User: The target is a nucleotidyltransferase domain-containing protein from Gammaproteobacteria: MREPLSVQSVIDELVDLYPIEKLMLFGSRAVGDFDSRSDFDVAVFAPELCRRKFSRLRLDAAESRTLYWVSLVHFESNPPALQERIVSQGVVIYERS

The starting antibody Fv, numbered sequentially along each chain, is: VH: QVQLQQSGAEVMKPGASVKISCKGTGYDLDDDSVEWVKQRPGHGLERIGEIQISNGVTNYNEKFRGKATFTADKSSKTAYMQLSSLTSEDSAVYYCAREDEDYEAMDYWGQGTSVTVSS VL: DVLMTQTPLSLPVSLGDQASISCRSSQSLLTFTRITYLEWYLQKPGQSPKLLIYKVSNRFSGVPDRFSGSGSGTDFTLKISRVEAEDLGVYYCFQDHRPYYTFGGGTKLEIK

Backbone model:
Amino acid sequence: MREPLSVQSVIDELVDLYPIEKLMLFGSRAVGDFDSRSDFDVAVFAPELCRRKFSRLRLDAAESRTLYWVSLVHFESNPPALQERIVSQGVVIYERS
Amino acid sequence: QVQLQQSGAEVMKPGASVKISCKGTGYDLDDDSVEWVKQRPGHGLERIGEIQISNGVTNYNEKFRGKATFTADKSSKTAYMQLSSLTSEDSAVYYCAREDEDYEAMDYWGQGTSVTVSS
Amino acid sequence: DVLMTQTPLSLPVSLGDQASISCRSSQSLLTFTRITYLEWYLQKPGQSPKLLIYKVSNRFSGVPDRFSGSGSGTDFTLKISRVEAEDLGVYYCFQDHRPYYTFGGGTKLEIK
């Protein structure tokens, strides 16, 4: 079994594999001192990514073993209310230059 | 039972635009993408891009950005490709193909639409 | 875009021969899932292309078992164990993995 990759290395590979414009961390409960297990929520901004390819992205992230606790959300496929919450509350962790 | 039926051959002048249709029958297109592929006489296949019918999501190979524009009509299960600013290099047979959700490959292809650009 | 290079460009054979066609990608097609979306298509003269192989090695419905695909990473191979007349035409590999998904240049299988 390979040594797990760093978070940044996994992100670098995923943005090469998929046409991702931006990643935002939002709604996160996993950092800090709370008692329950929680997932990190990450919004994937990918206007050219179809539903099938987003399913591949989600599986790839899970199989990376570094990101298996991350919940990926396809920004463009969600209702405006969630989109507004992501933008207003989220932190950019990747943006295509 | 699955069929992709393309519109007929087109003869066009340089600088014009043309719109090709690809109608699916015998299956539900909601979860499938329609791929567009170019083949010039004596040349290989080139992917142009794809459109997902249900939501209009598109992607284009870089060579075809600005040349090809995809649209779709969900109610008629029809995908369209418009080619703009036609030149002789656009003279080709254009195929549509279904990207199947289960195989994740182009399992059904249209019959092809010939576009000829001449003055 | 990922460049897919096929060799040979033309493969003359006698009927009954084994044929082997190579497809190389300019970038690795490995992922964390180890599922590789590499496909092979056959276009017979005057026809639309037809799917032969998907996900490197899986034969599409109705494809004879004399066709086999193999490979990993950047190097992929299609083999035909005993060429029949119906196998003649142009073979294309296709990667549906790294955007924006590309065909190889084609390999024409023809009678010697």
């Amino acid at each position: 079994m390979r040594e797990p990759l760093s978070v940044q290395s996994v992100i670098d590979e995923l943005v090469d594999l998929y046409p991702i414009e931006k990643l935002m961390l939002f709604g996160s409960r996993a950092v800090g001192d709370f008692d329950s297990r929680s997932d990190f929520d990450v919004a994937v901004f990918a206007p050219e990514l179809c539903r099938r390819k987003f399913s591949r992205l989600r599986l790839d992230a899970a199989e990376s073993r570094t990101l298996y606790w991350v919940s990926l959300v396809h920004f463009e496929s969600n209702p405006p209310a969630l989109q507004e919450r992501i933008v207003s509350q989220g932190v950019v962790i990747y943006e295509r230059s | 039972q699955v069929q992709l039926q393309q519109s007929g051959a087109e003869v066009m002048k340089p600088g014009a635009s043309v719109k090709i249709s690809c109608k699916g029958t015998g299956y539900d297109l909601d979860d499938d993408s329609v791929e567009w592929v170019k083949q010039r006489p004596g040349h290989g296949l080139e992917r142009i891009g794809e459109i997902q019918i249900s939501n209009g999501v598109t992607n284009y190979n870089e060579k075809f950005r600005g040349k090809a524009t995809f649209t779709a009509d969900k109610s008629s299960k029809t995908a369209y490709m418009q080619l703009s600013s036609l030149t002789s290099e656009d003279s080709a047979v254009y195929y549509c193909a279904r990207e199947d959700e289960d195989y994740e490959a182009m399992d059904y292809w249209g019959q092809g639409t010939s576009v000829t650009v001449s003055s | 875009d990922v460049l897919m290079t096929q060799t040979p460009l033309s493969l003359p054979v006698s009927l009954g021969d084994q044929a082997s066609i190579s497809c190389r990608s300019s970038q690795s097609l490995l992922t964390f899932t180890r599922i590789t979306y590499l496909e092979w298509y056959l276009q017979k003269p005057g026809q639309s292309p037809k799917l032969l192989i998907y996900k490197v090695s899986n034969r599409f419905s109705g494809v004879p078992d004399r066709f086999s695909g193999s490979g990993s990473g950047t190097d992929f191979t299609l083999k035909i164990s005993r060429v029949e007349a119906e196998d003649l035409g142009v073979y294309y590999c296709f990667q549906d993995h790294r955007p924006y998904y590309t065909f190889g240049g084609g390999t024409k299988l023809e009678i010697k």

Advisor: Every structure here, and every gain, loss or lack of effect, is a computational estimate rather than a measurement.

User: What does light Y101→K do?

Advisor: The tyrosine rests against target K53. Replacing it with lysine is expected to reduce affinity sharply. No reliable binding pose emerges, possibly because the new positive charge faces target R52 and K53.

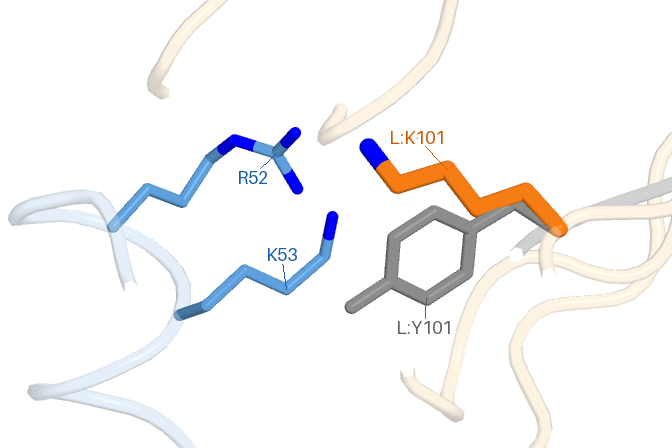
Light Y101→K overlaid on the earlier pose, with the old side chain gray, the new one orange, and target R52 and K53 blue. The close-ups each come from a single predicted structure, whose polar contacts are dashed; only those that persist from model to model count as bonds in the text.

User: What about light T33→N?

Advisor: The threonine touches target L59, D60 and E63, with a backbone hydrogen bond to D60. This change is expected to enhance affinity, and the mutant becomes the baseline. Asparagine keeps those contacts and adds a hydrogen bond to D60, which probably helps. Nearby, light R34 gains a salt bridge to target E63, while light F32 loses its backbone bond to target D60.

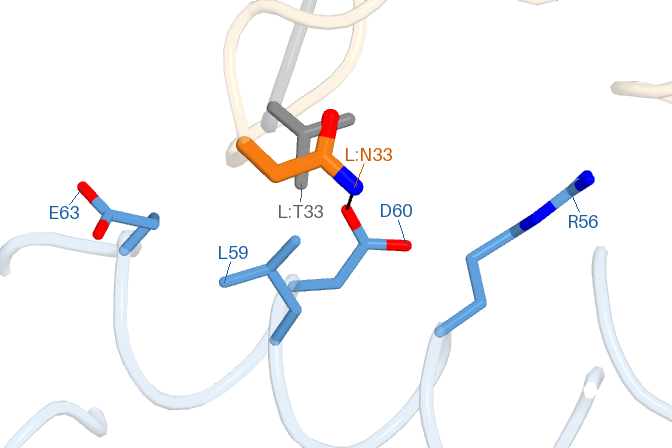
Light T33→N with target R56, L59, D60 and E63.

User: And light Y101→G?

Advisor: In the new baseline, the tyrosine hydrogen-bonds to target K53. Predicted affinity is about the same with glycine. It makes no lasting target contact, so the ring seems dispensable, and lysine's problem was more likely what it introduced.

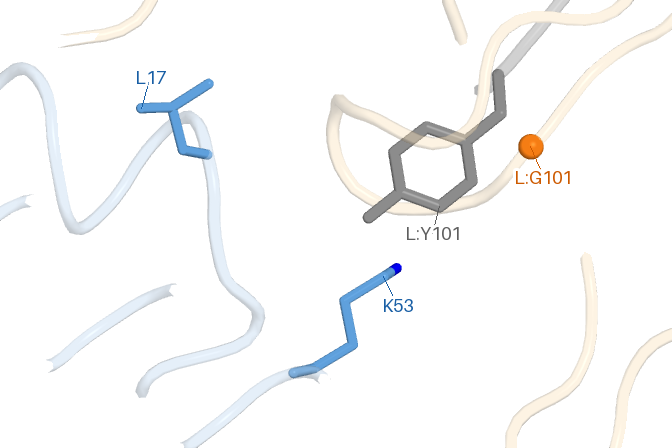
Light Y101→G with target L17 and K53.

User: How does light N33→Y fare?

Advisor: The asparagine lies against target L59, D60 and E63 and hydrogen-bonds to D60. Tyrosine is expected to reduce affinity. It touches the same residues, but the hydrogen bonds disappear, as does light R34's salt bridge. A compact polar side chain seems to fit better.

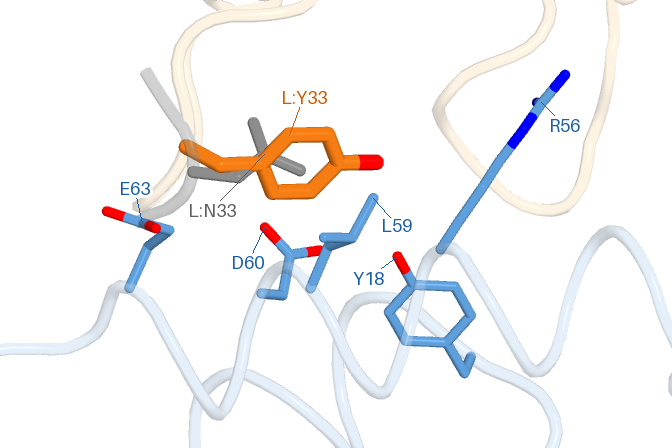
Light N33→Y with target Y18, R56, L59, D60 and E63.

User: What happens with light D96→N?

Advisor: The aspartate forms salt bridges with target R52, K53 and R56, plus a backbone hydrogen bond to R56. Reduced affinity is expected. Asparagine keeps the backbone bond and hydrogen-bonds to K53, but loses the salt bridges. Since the shape barely differs, the missing charge is the likely cause.

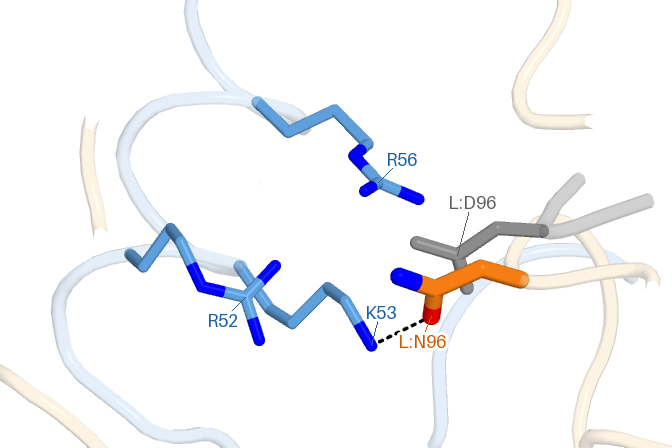
Light D96→N with target R52, K53 and R56.

User: And light D96→Q?

Advisor: This replaces the same aspartate bridging target R52, K53 and R56, and it too is expected to reduce affinity. Glutamine hydrogen-bonds only to R56. Heavy E50 and E99 form new salt bridges within this basic patch, apparently without making up for the lost acid.

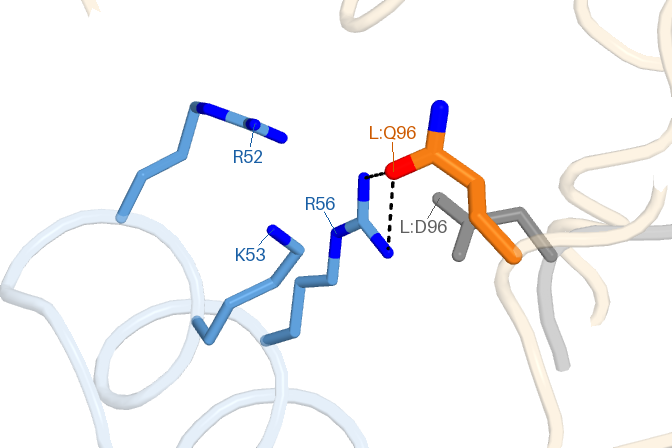
Light D96→Q with target R52, K53 and R56.

User: What does light H97→W do?

Advisor: The histidine sits against target L17. Tryptophan is expected to leave affinity essentially unchanged, so the baseline keeps histidine. The larger ring also reaches target R56 and D60, which suggests that extra contact alone is worth little here.

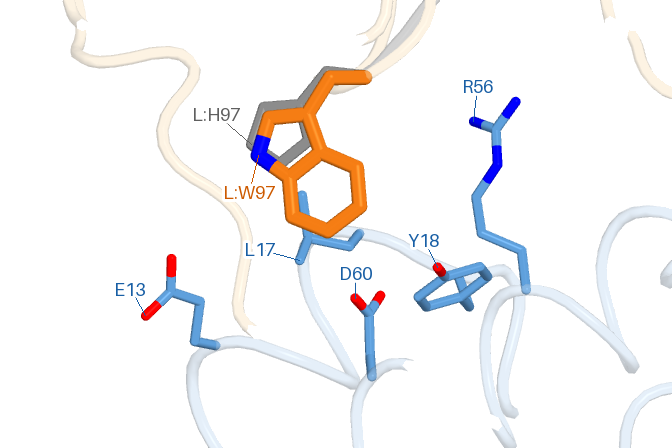
Light H97→W with target E13, L17, Y18, R56 and D60.

User: How about light D96→F?

Advisor: Again the change removes the acid paired with target R52, K53 and R56. The expected reduction in affinity is large, and the mutant has no dependable pose. Beyond losing the charge, it probably forces a bulky nonpolar ring among groups that need polar partners.

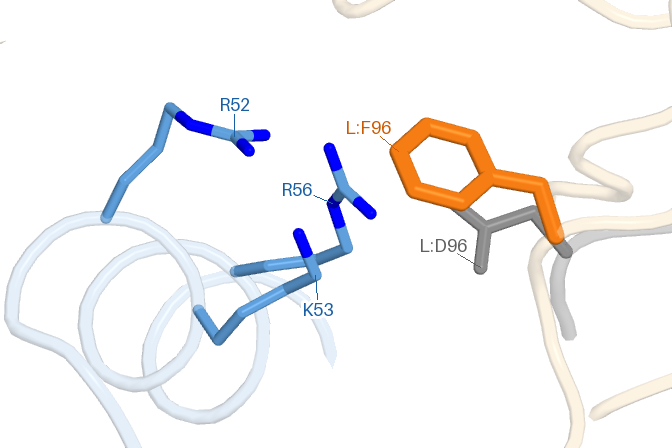
Light D96→F with target R52, K53 and R56.

User: What about heavy Q52→F?

Advisor: The glutamine hydrogen-bonds to the backbone of target R51. Phenylalanine is expected to reduce affinity greatly. It only grazes target E48 and C50, the pose shifts, and salt bridges break between heavy R65 and target E48, and from heavy E50 and E104 to target R52. The lost hydrogen bond may help position the heavy chain.

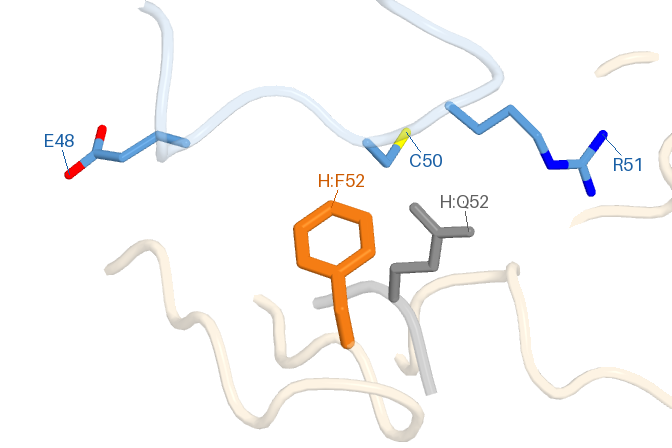
Heavy Q52→F with target E48, C50 and R51.

User: And light Y37→D?

Advisor: The tyrosine lies against target R56. A steep reduction in affinity is expected, with no trustworthy pose. An acid near arginine might seem attractive, but aspartate is probably too short to replace the ring's packing surface.

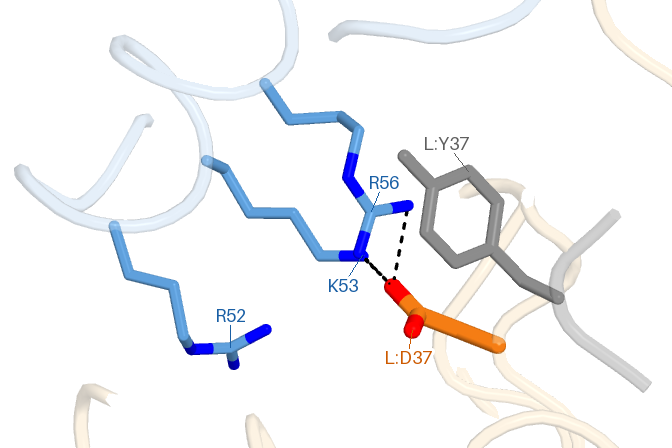
Light Y37→D with target R52, K53 and R56.

User: What happens with light H97→R?

Advisor: The histidine's contact is target L17. Arginine is expected to enhance affinity, and it joins light N33 in the baseline. It still touches target L17, hydrogen-bonds to Y18 and forms a salt bridge with D60. These polar contacts, which tryptophan lacks, apparently outweigh repulsion from nearby target R56.

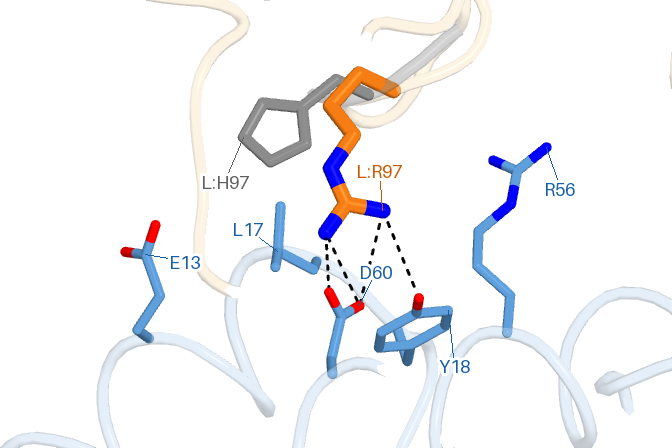
Light H97→R with target E13, L17, Y18, R56 and D60.

User: How does heavy Q52→E compare with that baseline?

Advisor: Here the glutamine touches target C50 and bonds to the R51 backbone. Affinity is expected to hold roughly steady, and the change is not kept. Glutamate preserves both contacts, which may explain why it is tolerated where phenylalanine is not. Its added salt bridge to target R51 brings no evident benefit.

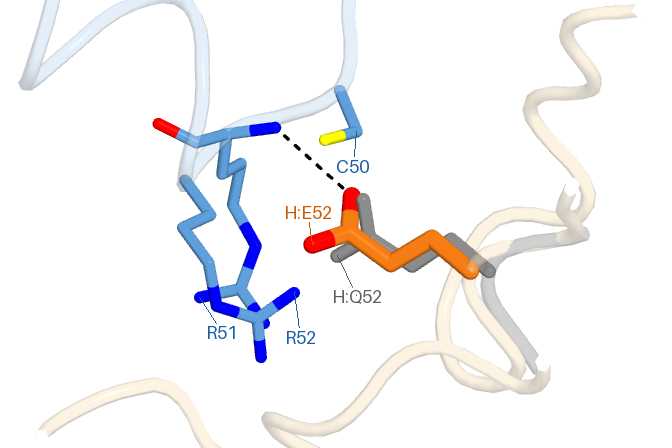
Heavy Q52→E with target C50, R51 and R52.

User: What about light F32→K?

Advisor: The phenylalanine nestles among target L5, V10, E13, L14, D60, E63 and S64. This mutant is expected to have reduced affinity. Lysine retains only the E13 contact, and neighboring light N33 loses its backbone bond to target D60. Despite the surrounding acids, the site seems to prefer a ring that reaches its leucines and valine.

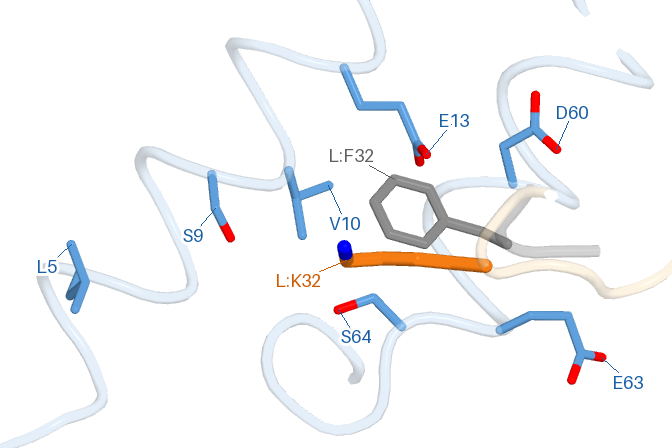
Light F32→K with target L5, S9, V10, E13, D60, E63 and S64.

User: And heavy E101→D?

Advisor: The glutamate only brushes target R52. Shortening it is expected to have little effect on affinity, so the baseline stands. Aspartate is just as marginal a contact, suggesting that neither acid contributes much.

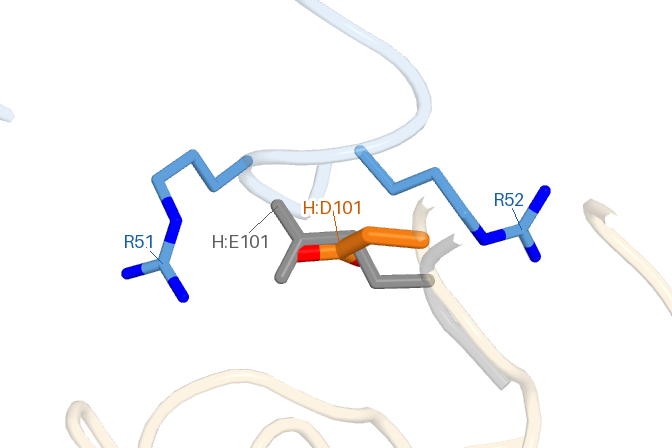
Heavy E101→D with target R51 and R52.

User: What does heavy S33→D do?

Advisor: The serine makes glancing contact with target C50. The expected effect on affinity is neutral, and serine stays. Aspartate sits more firmly against C50, and heavy E101 gains a salt bridge to target R51. The contacts do not explain why these gains fail to help.

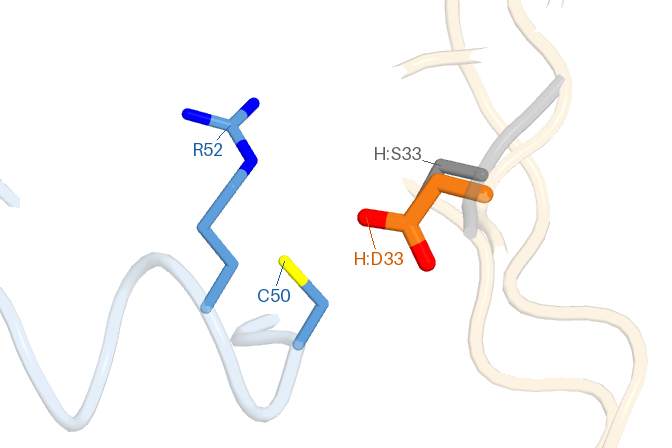
Heavy S33→D with target C50 and R52.

User: How about light Y37→N?

Advisor: The ring being replaced rests on target R56. Asparagine is expected to reduce affinity. It scarcely reaches R56, and heavy E104, light F32 and light N33 each lose some packing. As with aspartate, the likely problem is a side chain too small to support the target's arginine.

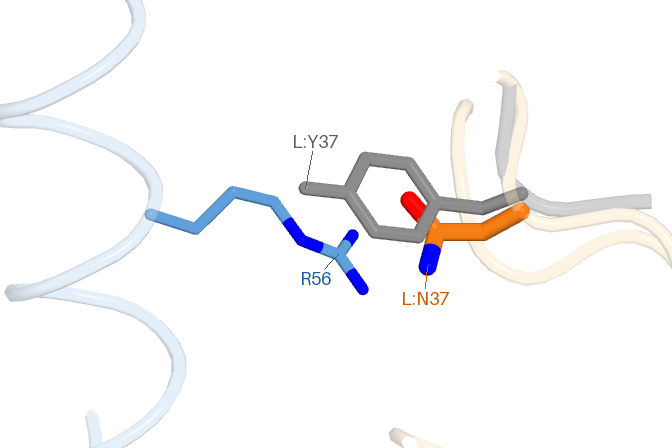
Light Y37→N with target R56.

User: Which design is best overall?

Advisor: The one carrying light T33→N and light H97→R: VH: QVQLQQSGAEVMKPGASVKISCKGTGYDLDDDSVEWVKQRPGHGLERIGEIQISNGVTNYNEKFRGKATFTADKSSKTAYMQLSSLTSEDSAVYYCAREDEDYEAMDYWGQGTSVTVSS VL: DVLMTQTPLSLPVSLGDQASISCRSSQSLLTFNRITYLEWYLQKPGQSPKLLIYKVSNRFSGVPDRFSGSGSGTDFTLKISRVEAEDLGVYYCFQDRRPYYTFGGGTKLEIK

Together, these changes are expected to enhance affinity greatly over the start, though confidence in the modelled interface is moderate.

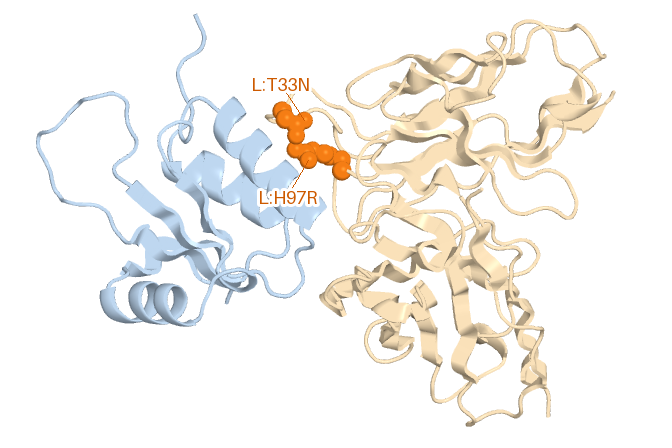
The whole final complex, with the target pale blue, the binder pale orange and the changed side chains as orange spheres.

User: What does this target want from a binder?

Advisor: The predictions favor acids facing target R52, K53 and R56, most clearly aspartate at light 96. Heavy E50, E99 and E104 also pair with this patch, though no mutant tests them. Around target D60, the preference is for polar partners: asparagine at light 33 and arginine at light 97. Aromatic rings are favored at light 32, against target L5, V10 and L14, and at light 37, against target R56. Heavy 52 suits glutamine or glutamate, either of which bonds to the target R51 backbone.

The predictions argue against neutralizing light 96, putting lysine at light 32 or 101, shrinking light 37, or trading the hydrogen bonds at light 33 or heavy 52 for an aromatic ring.